Interviewer: The target is penicillin-binding protein activator LpoB from Thermodesulfobacteriales.

Target sequence: MMESYLREGVDTTYIKKVAVLKFENNSQDNYAAERLRNITMTEILSLGLFDVVDKAMVDVVLEEQMVGEKVSLDKSTLRRIAKKLGVQALVVGAVDAYEENRDGSYTYPVVALTLRLIDGASGEVIWQASGTASGYSTSGRLFGLRPKDFTQVSFDLVERLLKTLK

Starting binder sequence: DEEFVFKNIRELVEFMKKNGLKTEEDLEKFLKGFFAALKAQLSGEDFRRAMREFARLVAEEMDEEGQAKKMDLFLKAFASVESQ

Backbone model:
Amino acid sequence: MMESYLREGVDTTYIKKVAVLKFENNSQDNYAAERLRNITMTEILSLGLFDVVDKAMVDVVLEEQMVGEKVSLDKSTLRRIAKKLGVQALVVGAVDAYEENRDGSYTYPVVALTLRLIDGASGEVIWQASGTASGYSTSGRLFGLRPKDFTQVSFDLVERLLKTLK
Amino acid sequence: DEEFVFKNIRELVEFMKKNGLKTEEDLEKFLKGFFAALKAQLSGEDFRRAMREFARLVAEEMDEEGQAKKMDLFLKAFASVESQ
């Protein structure tokens, strides 16, 4: 179940540096949002997309704006954050699933994530991608091989989502 | 060099885990220097692949607090050497 949407005509060449905000956590795993945030920052750097603001600096600014873990996409707040951090764009996300599913005795991780790229000056979303990935494989189930773990699934999902950025 | 010779990324991650009792400031400085040296010797693609592997190994740690601290140090060092 993979769906990704890219806003047509998006030009990101003006973006040098981004801030990756705290992610919304809609899963039952209390650590999932920070794990996916860290993986997203890693993959942004690894793909050579943008420079990334130090997470501690981002979190200080988020605390100053009284923004909780449930980050709403209020344009005025997003513009203030981007201006304070000196970035051209913000990255926000929501973890929609971070859980194990079962097919008989075969258990496998499922990760679902939505990422948004937000223009810092306007607070407008210029790119969004969402997807679901799992560690399931037919050959793994049939031959008793271990599925991909949460880490592998998460890195692969984030990379796939970020690669739709054009 | 005889002080910090590592055969692979896994060995470096193990060193970082065992030195987590030392100051995080010292580990951060060490990582920045090491990543800068790797970046100078590897192609951009090979360097980024090595960093992704480092992140994967750190993310495999089962201690959530230890993982979070190590990821923070890693991201700080990686972002530092990627920014001018």

Designer: Every structure here, and every gain, loss or tie in binding, is computed rather than measured.

Interviewer: How's binding affected by the binder substitutions Ala59→Val and Ala68→Leu?

Designer: Very positively, the predictions say, and this becomes the current lead. Ala59 only grazes the target's Thr151 and Phe155, whereas valine rests against them and Arg35. Ala68 has no steady partner, while leucine reaches the target's Tyr31 and Glu34. The larger nonpolar side chains probably fill empty space, though neither can be credited alone.

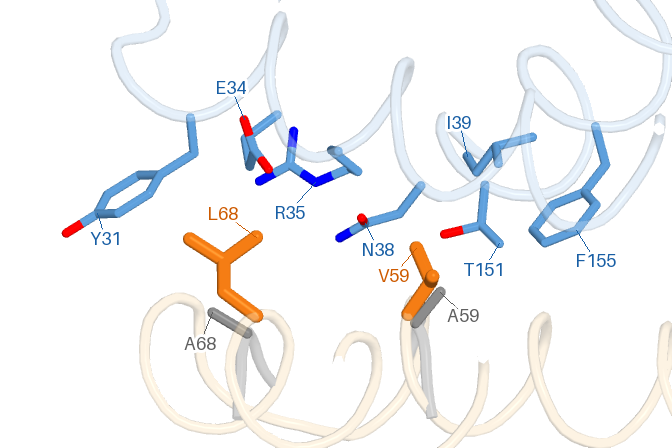
Ala59→Val and Ala68→Leu, with old side chains gray, new ones orange, and target Tyr31, Glu34, Arg35, Thr151 and Phe155 blue. Throughout, dashed lines are the polar contacts of just the one model drawn; the text follows the consensus of the predictions, so the two can differ.

Interviewer: Is Glu64→Arg with Phe74→Gln expected to enhance or reduce affinity?

Designer: It's expected to reduce it sharply. In the current lead, Glu64 touches the target's Tyr31 and forms a salt bridge with its Arg35, while Phe74 lies against target Thr42. The variant has no reliable placement, so its contacts are unknown. Charge repulsion from Arg35 or loss of the aromatic ring could be responsible.

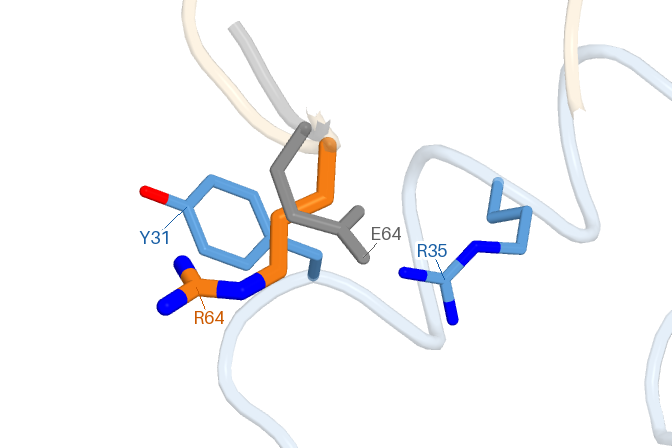
Glu64→Arg laid onto the earlier pose, beside target Tyr31 and Arg35.

Interviewer: Would Glu64→Gly hurt the binder's grip on the target?

Designer: No, it's predicted to improve it, and it carries forward. Glycine gives up the salt bridge to target Arg35 and only brushes Tyr31, but the binder's Gln67 gains a hydrogen bond to Arg35. Position 64 sits in a loop, where glycine's flexibility may help the next helix settle.

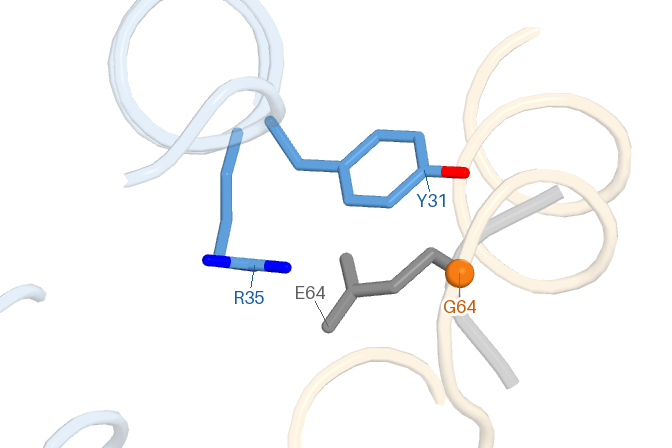
Glu64→Gly beside target Tyr31 and Arg35.

Interviewer: How's binding affected by Arg48→Lys and Phe74→Leu?

Designer: Very negatively, by prediction. Arg48 lies against target Ser46 and Phe74 against target Thr42, but no convincing bound arrangement emerges for their replacements. Charge and hydrophobicity are preserved, so shape or hydrogen bonding may matter at one or both sites.

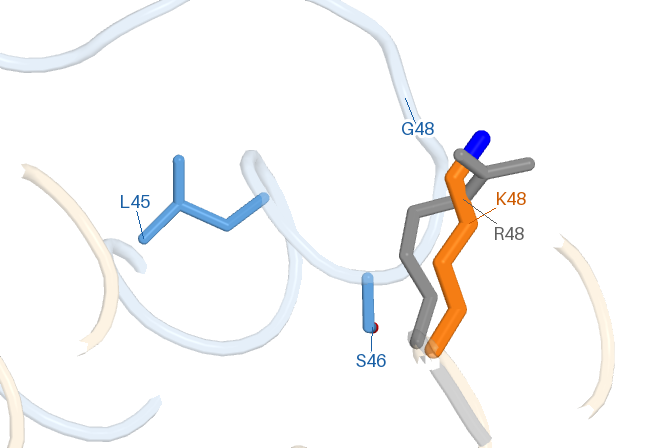
Arg48→Lys near target Leu45, Ser46 and Gly48.

Interviewer: Should Leu68→His with Leu75→Ala be affinity-enhancing or affinity-reducing?

Designer: It's expected to be strongly reducing, and the binder's position becomes uncertain. In the current lead, Leu68 covers the target's Tyr31 and Glu34, and Leu75 its Asn38, Met41 and Thr42. A more polar histidine and a short alanine probably strip nonpolar surface from helix 4.

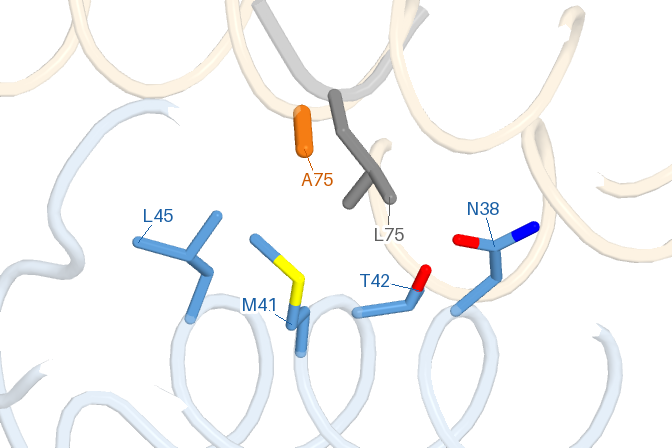
Leu75→Ala laid onto the earlier pose, near target Asn38, Met41, Thr42 and Leu45.

Interviewer: Would combining Glu60→Arg, Gln67→Glu, Ala79→Ile and Ser83→Arg hurt the grip?

Designer: No, predicted binding improves, making this the current lead. Glu60 sits near the target's similarly negative Asp149, whereas arginine forms a salt bridge there and still touches Thr151. Glu67 replaces the hydrogen bond to target Arg35 with packing and a salt bridge. Ile79 skims a wider patch around target Leu45 and Val52 than alanine does.

There are possible costs. Ser83 grazes target Asp51, but Arg83 approaches the positive target Lys17, and binder Asp72 now lies near target Glu34. Better charge matching at 60 and 67 plausibly outweighs these, though the trial isolates no substitution.

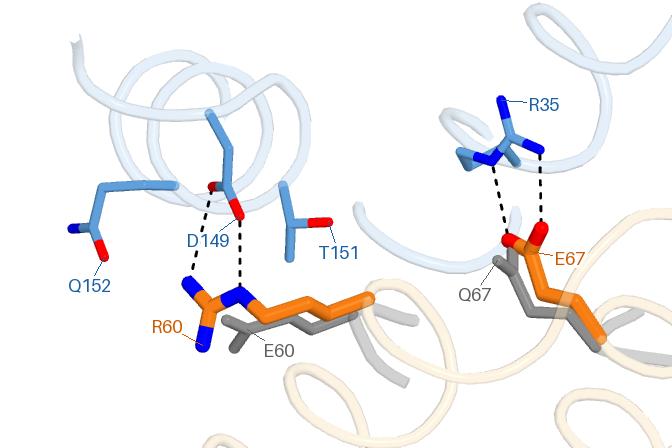
Glu60→Arg and Gln67→Glu with target Arg35, Asp149, Thr151 and Gln152.

Interviewer: How's binding affected by Leu73→Ile?

Designer: It isn't, really, in the predictions. Neither side chain at this helix 4 position keeps contact with the target, and the current lead retains leucine.

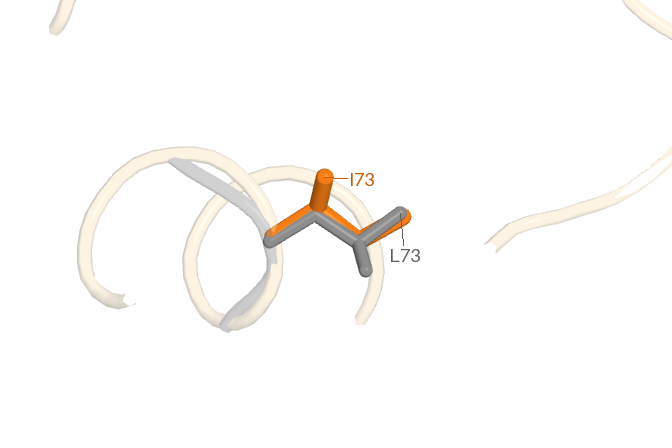
Leu73→Ile, with no target residue close enough to draw.

Interviewer: Is Met71→Ile expected to raise or lower affinity?

Designer: It's expected to lower it greatly. Both side chains, on helix 4, meet target Asn38, while binder Val59 loses a contact it has in the current lead with target Ile39. Those contacts don't readily explain so large a drop. Perhaps branched isoleucine fits poorly where flexible methionine can adapt.

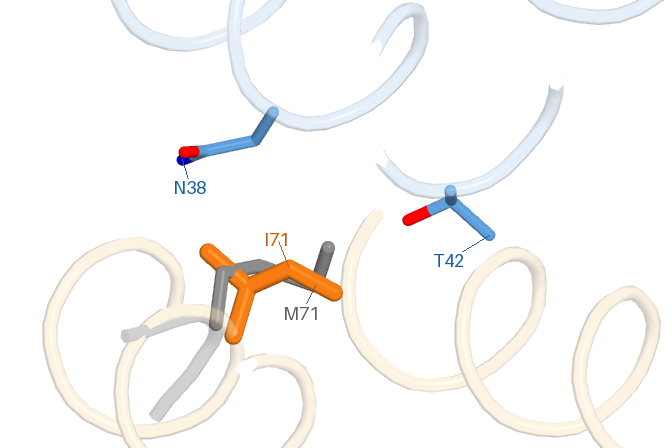
Met71→Ile beside target Asn38 and Thr42.

Interviewer: Would Glu65→Lys with Gly66→Ala loosen the binder's hold?

Designer: No, modelled binding holds steady, and neither is kept. Position 65 leans on target Tyr31 with either charge, suggesting that the contact uses the side chain's carbon stem. Position 66 has no lasting target contact before or after.

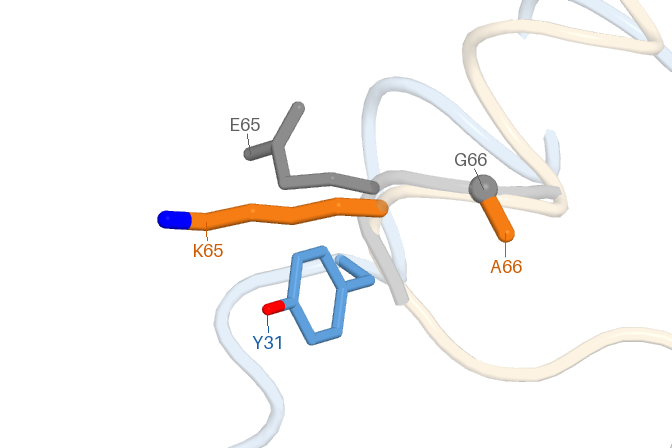
Glu65→Lys and Gly66→Ala near target Tyr31.

Interviewer: How does binding respond to Arg48→Gln, Arg60→Leu, Glu65→Tyr and Glu67→Gln?

Designer: Very negatively, as computed, with no dependable bound structure. In the current lead, Arg48 hydrogen-bonds to the backbone of target Ser46, Glu65 touches target Tyr31, and Arg60 and Glu67 pair with target Asp149 and Arg35. Neutral replacements cannot form those salt bridges, which may contribute, but the blame can't be divided.

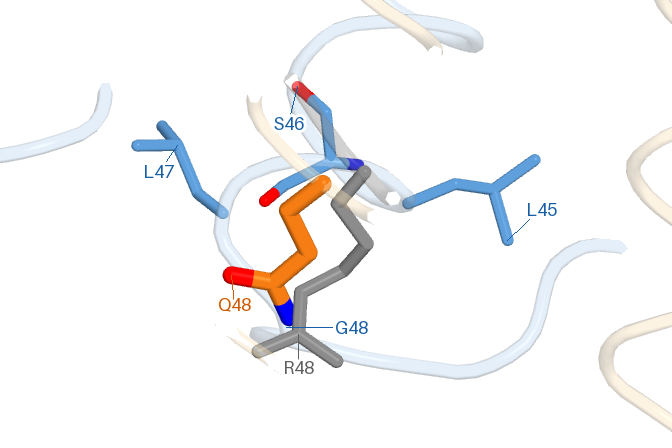
Arg48→Gln near target Leu45, Ser46, Leu47 and Gly48.

Interviewer: Are Arg10→Lys and Glu82→Leu together expected to enhance or reduce affinity?

Designer: They're expected to do neither, so the current lead stays. Position 10, in helix 1, has no regular target partner either way. Leu82 reaches target Leu45, which glutamate doesn't, and binder Arg56 gains a hydrogen bond to target Gln152. Binder Val59 again loses target Ile39, so that loss need not bring a large penalty.

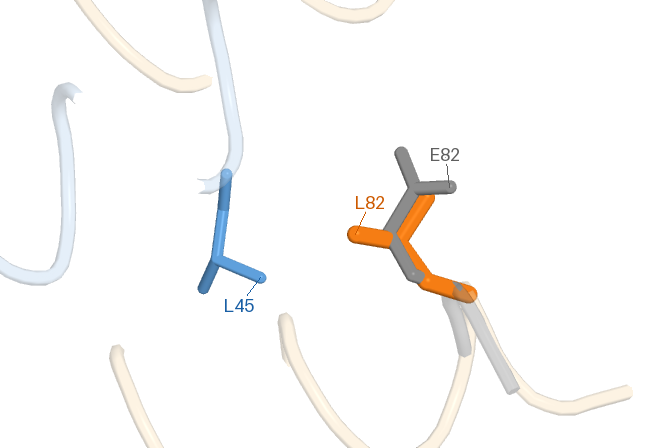
Glu82→Leu beside target Leu45.

Interviewer: Would Ala36→Ser hurt the grip?

Designer: No, binding is predicted to hold steady. Neither residue at this helix 2 site engages the target consistently, and alanine stays.

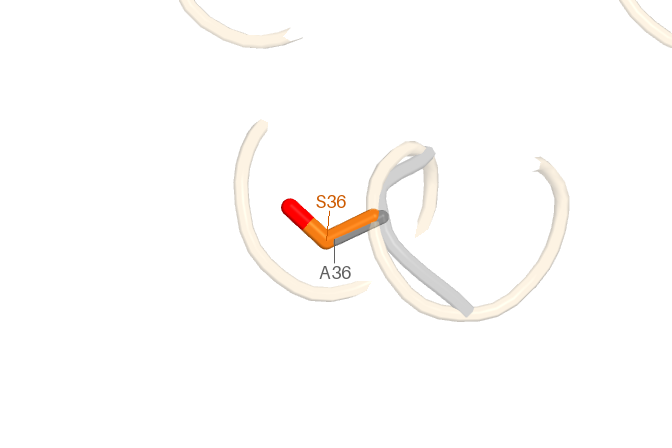
Ala36→Ser, with no target residue near enough to show.

Interviewer: How's binding affected by Arg52→Ala, Arg60→Asn, Glu67→Arg and Phe74→Tyr?

Designer: Very negatively, in the predictions, and the variant can't be placed with confidence. The current lead's Arg52 forms salt bridges with the target's Glu43, Asp156 and Glu159, which alanine cannot do. Asn60 drops the charge facing target Asp149, Arg67 could repel target Arg35, and Tyr74 adds a hydroxyl to the ring that meets target Thr42. Any of these could contribute.

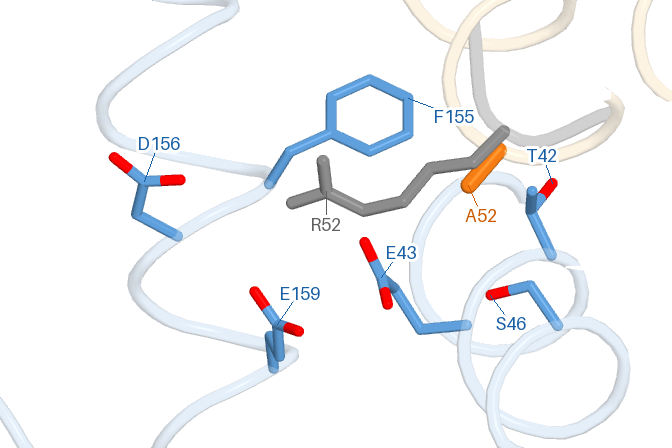
Arg52→Ala laid onto the earlier pose, near target Glu43, Phe155, Asp156 and Glu159.

Interviewer: Is Glu67→Ser with Leu75→Ala expected to be enhancing or reducing?

Designer: It's expected to reduce affinity heavily, leaving the new contacts unresolved. Serine cannot keep Glu67's salt bridge to target Arg35, and alanine probably falls short of target Asn38 and Met41, where Leu75 rests. Both trials with Leu75→Ala fare badly, though it never appears alone.

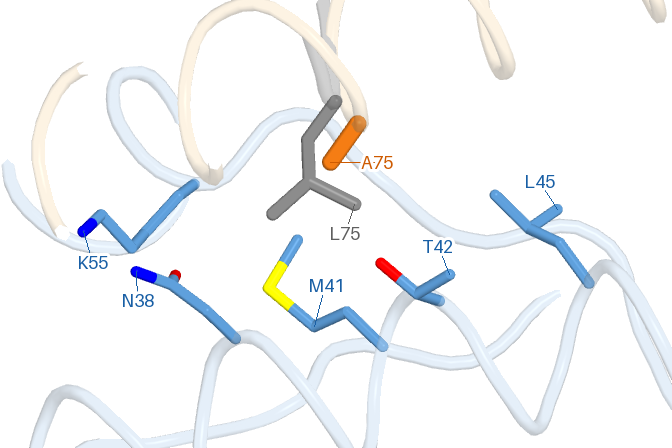
Leu75→Ala near target Asn38, Met41, Thr42, Leu45 and Lys55.

Interviewer: Would Gly66→Ala alone weaken the binder's hold?

Designer: No, computed binding stays about level, and glycine remains. Neither residue at this helix 4 position has a steady target contact, as in the earlier paired trial.

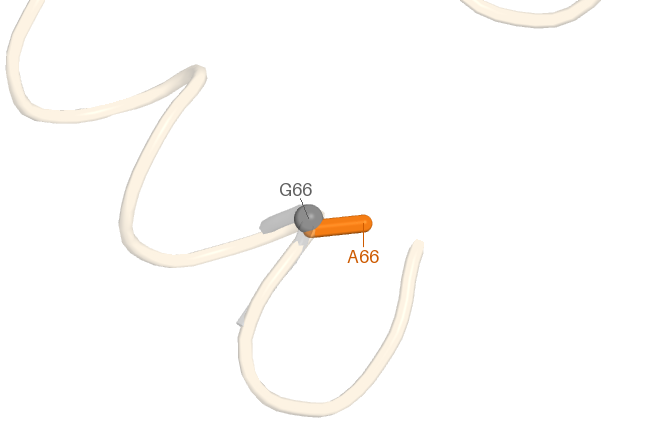
Gly66→Ala, with no target residue close enough to draw.

Interviewer: Which design comes out best overall?

Designer: The one carrying Ala59→Val, Glu60→Arg, Glu64→Gly, Gln67→Glu, Ala68→Leu, Ala79→Ile and Ser83→Arg. It's predicted to bind far better than the start, with a confidently modelled interface.

Final binder sequence: DEEFVFKNIRELVEFMKKNGLKTEEDLEKFLKGFFAALKAQLSGEDFRRAMREFARLVVREMDGEGELKKMDLFLKAFISVERQ

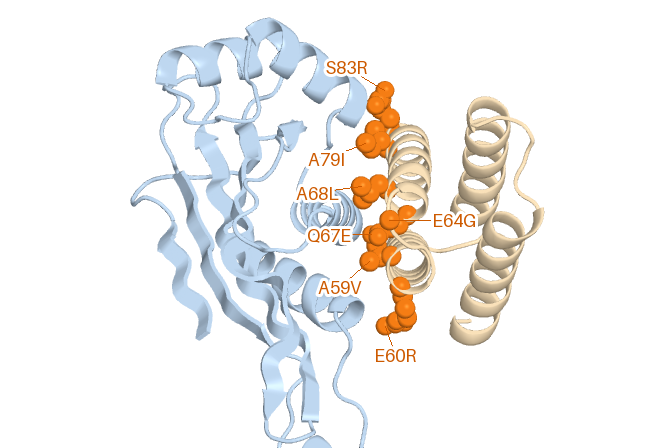
The final complex, with the target pale blue, the binder pale orange and side chains that differ from the start as orange spheres.

Interviewer: What does this target want from a binder?

Designer: The predictions favor a nonpolar face on helices 3 and 4. The binder's Ala55 and Val59 meet target Phe155, Leu68 meets target Tyr31, and Met71, Phe74, Leu75 and Phe78 line the target helix from Asn38 to Leu45. Around that face they favor complementary charges: binder Arg52 at the acidic patch around target Glu43, Arg60 at target Asp149, and Glu67 at target Arg35. They also favor glycine at binder loop position 64 and keeping Arg48 by target Ser46.

They argue against isoleucine at binder position 71 and, less certainly because those substitutions come in groups, against replacing Phe74, shortening Leu75 or removing the matched charges. Small substitutions at binder positions 10, 36, 66 and 73, which lack steady target contacts, offer no predicted gain.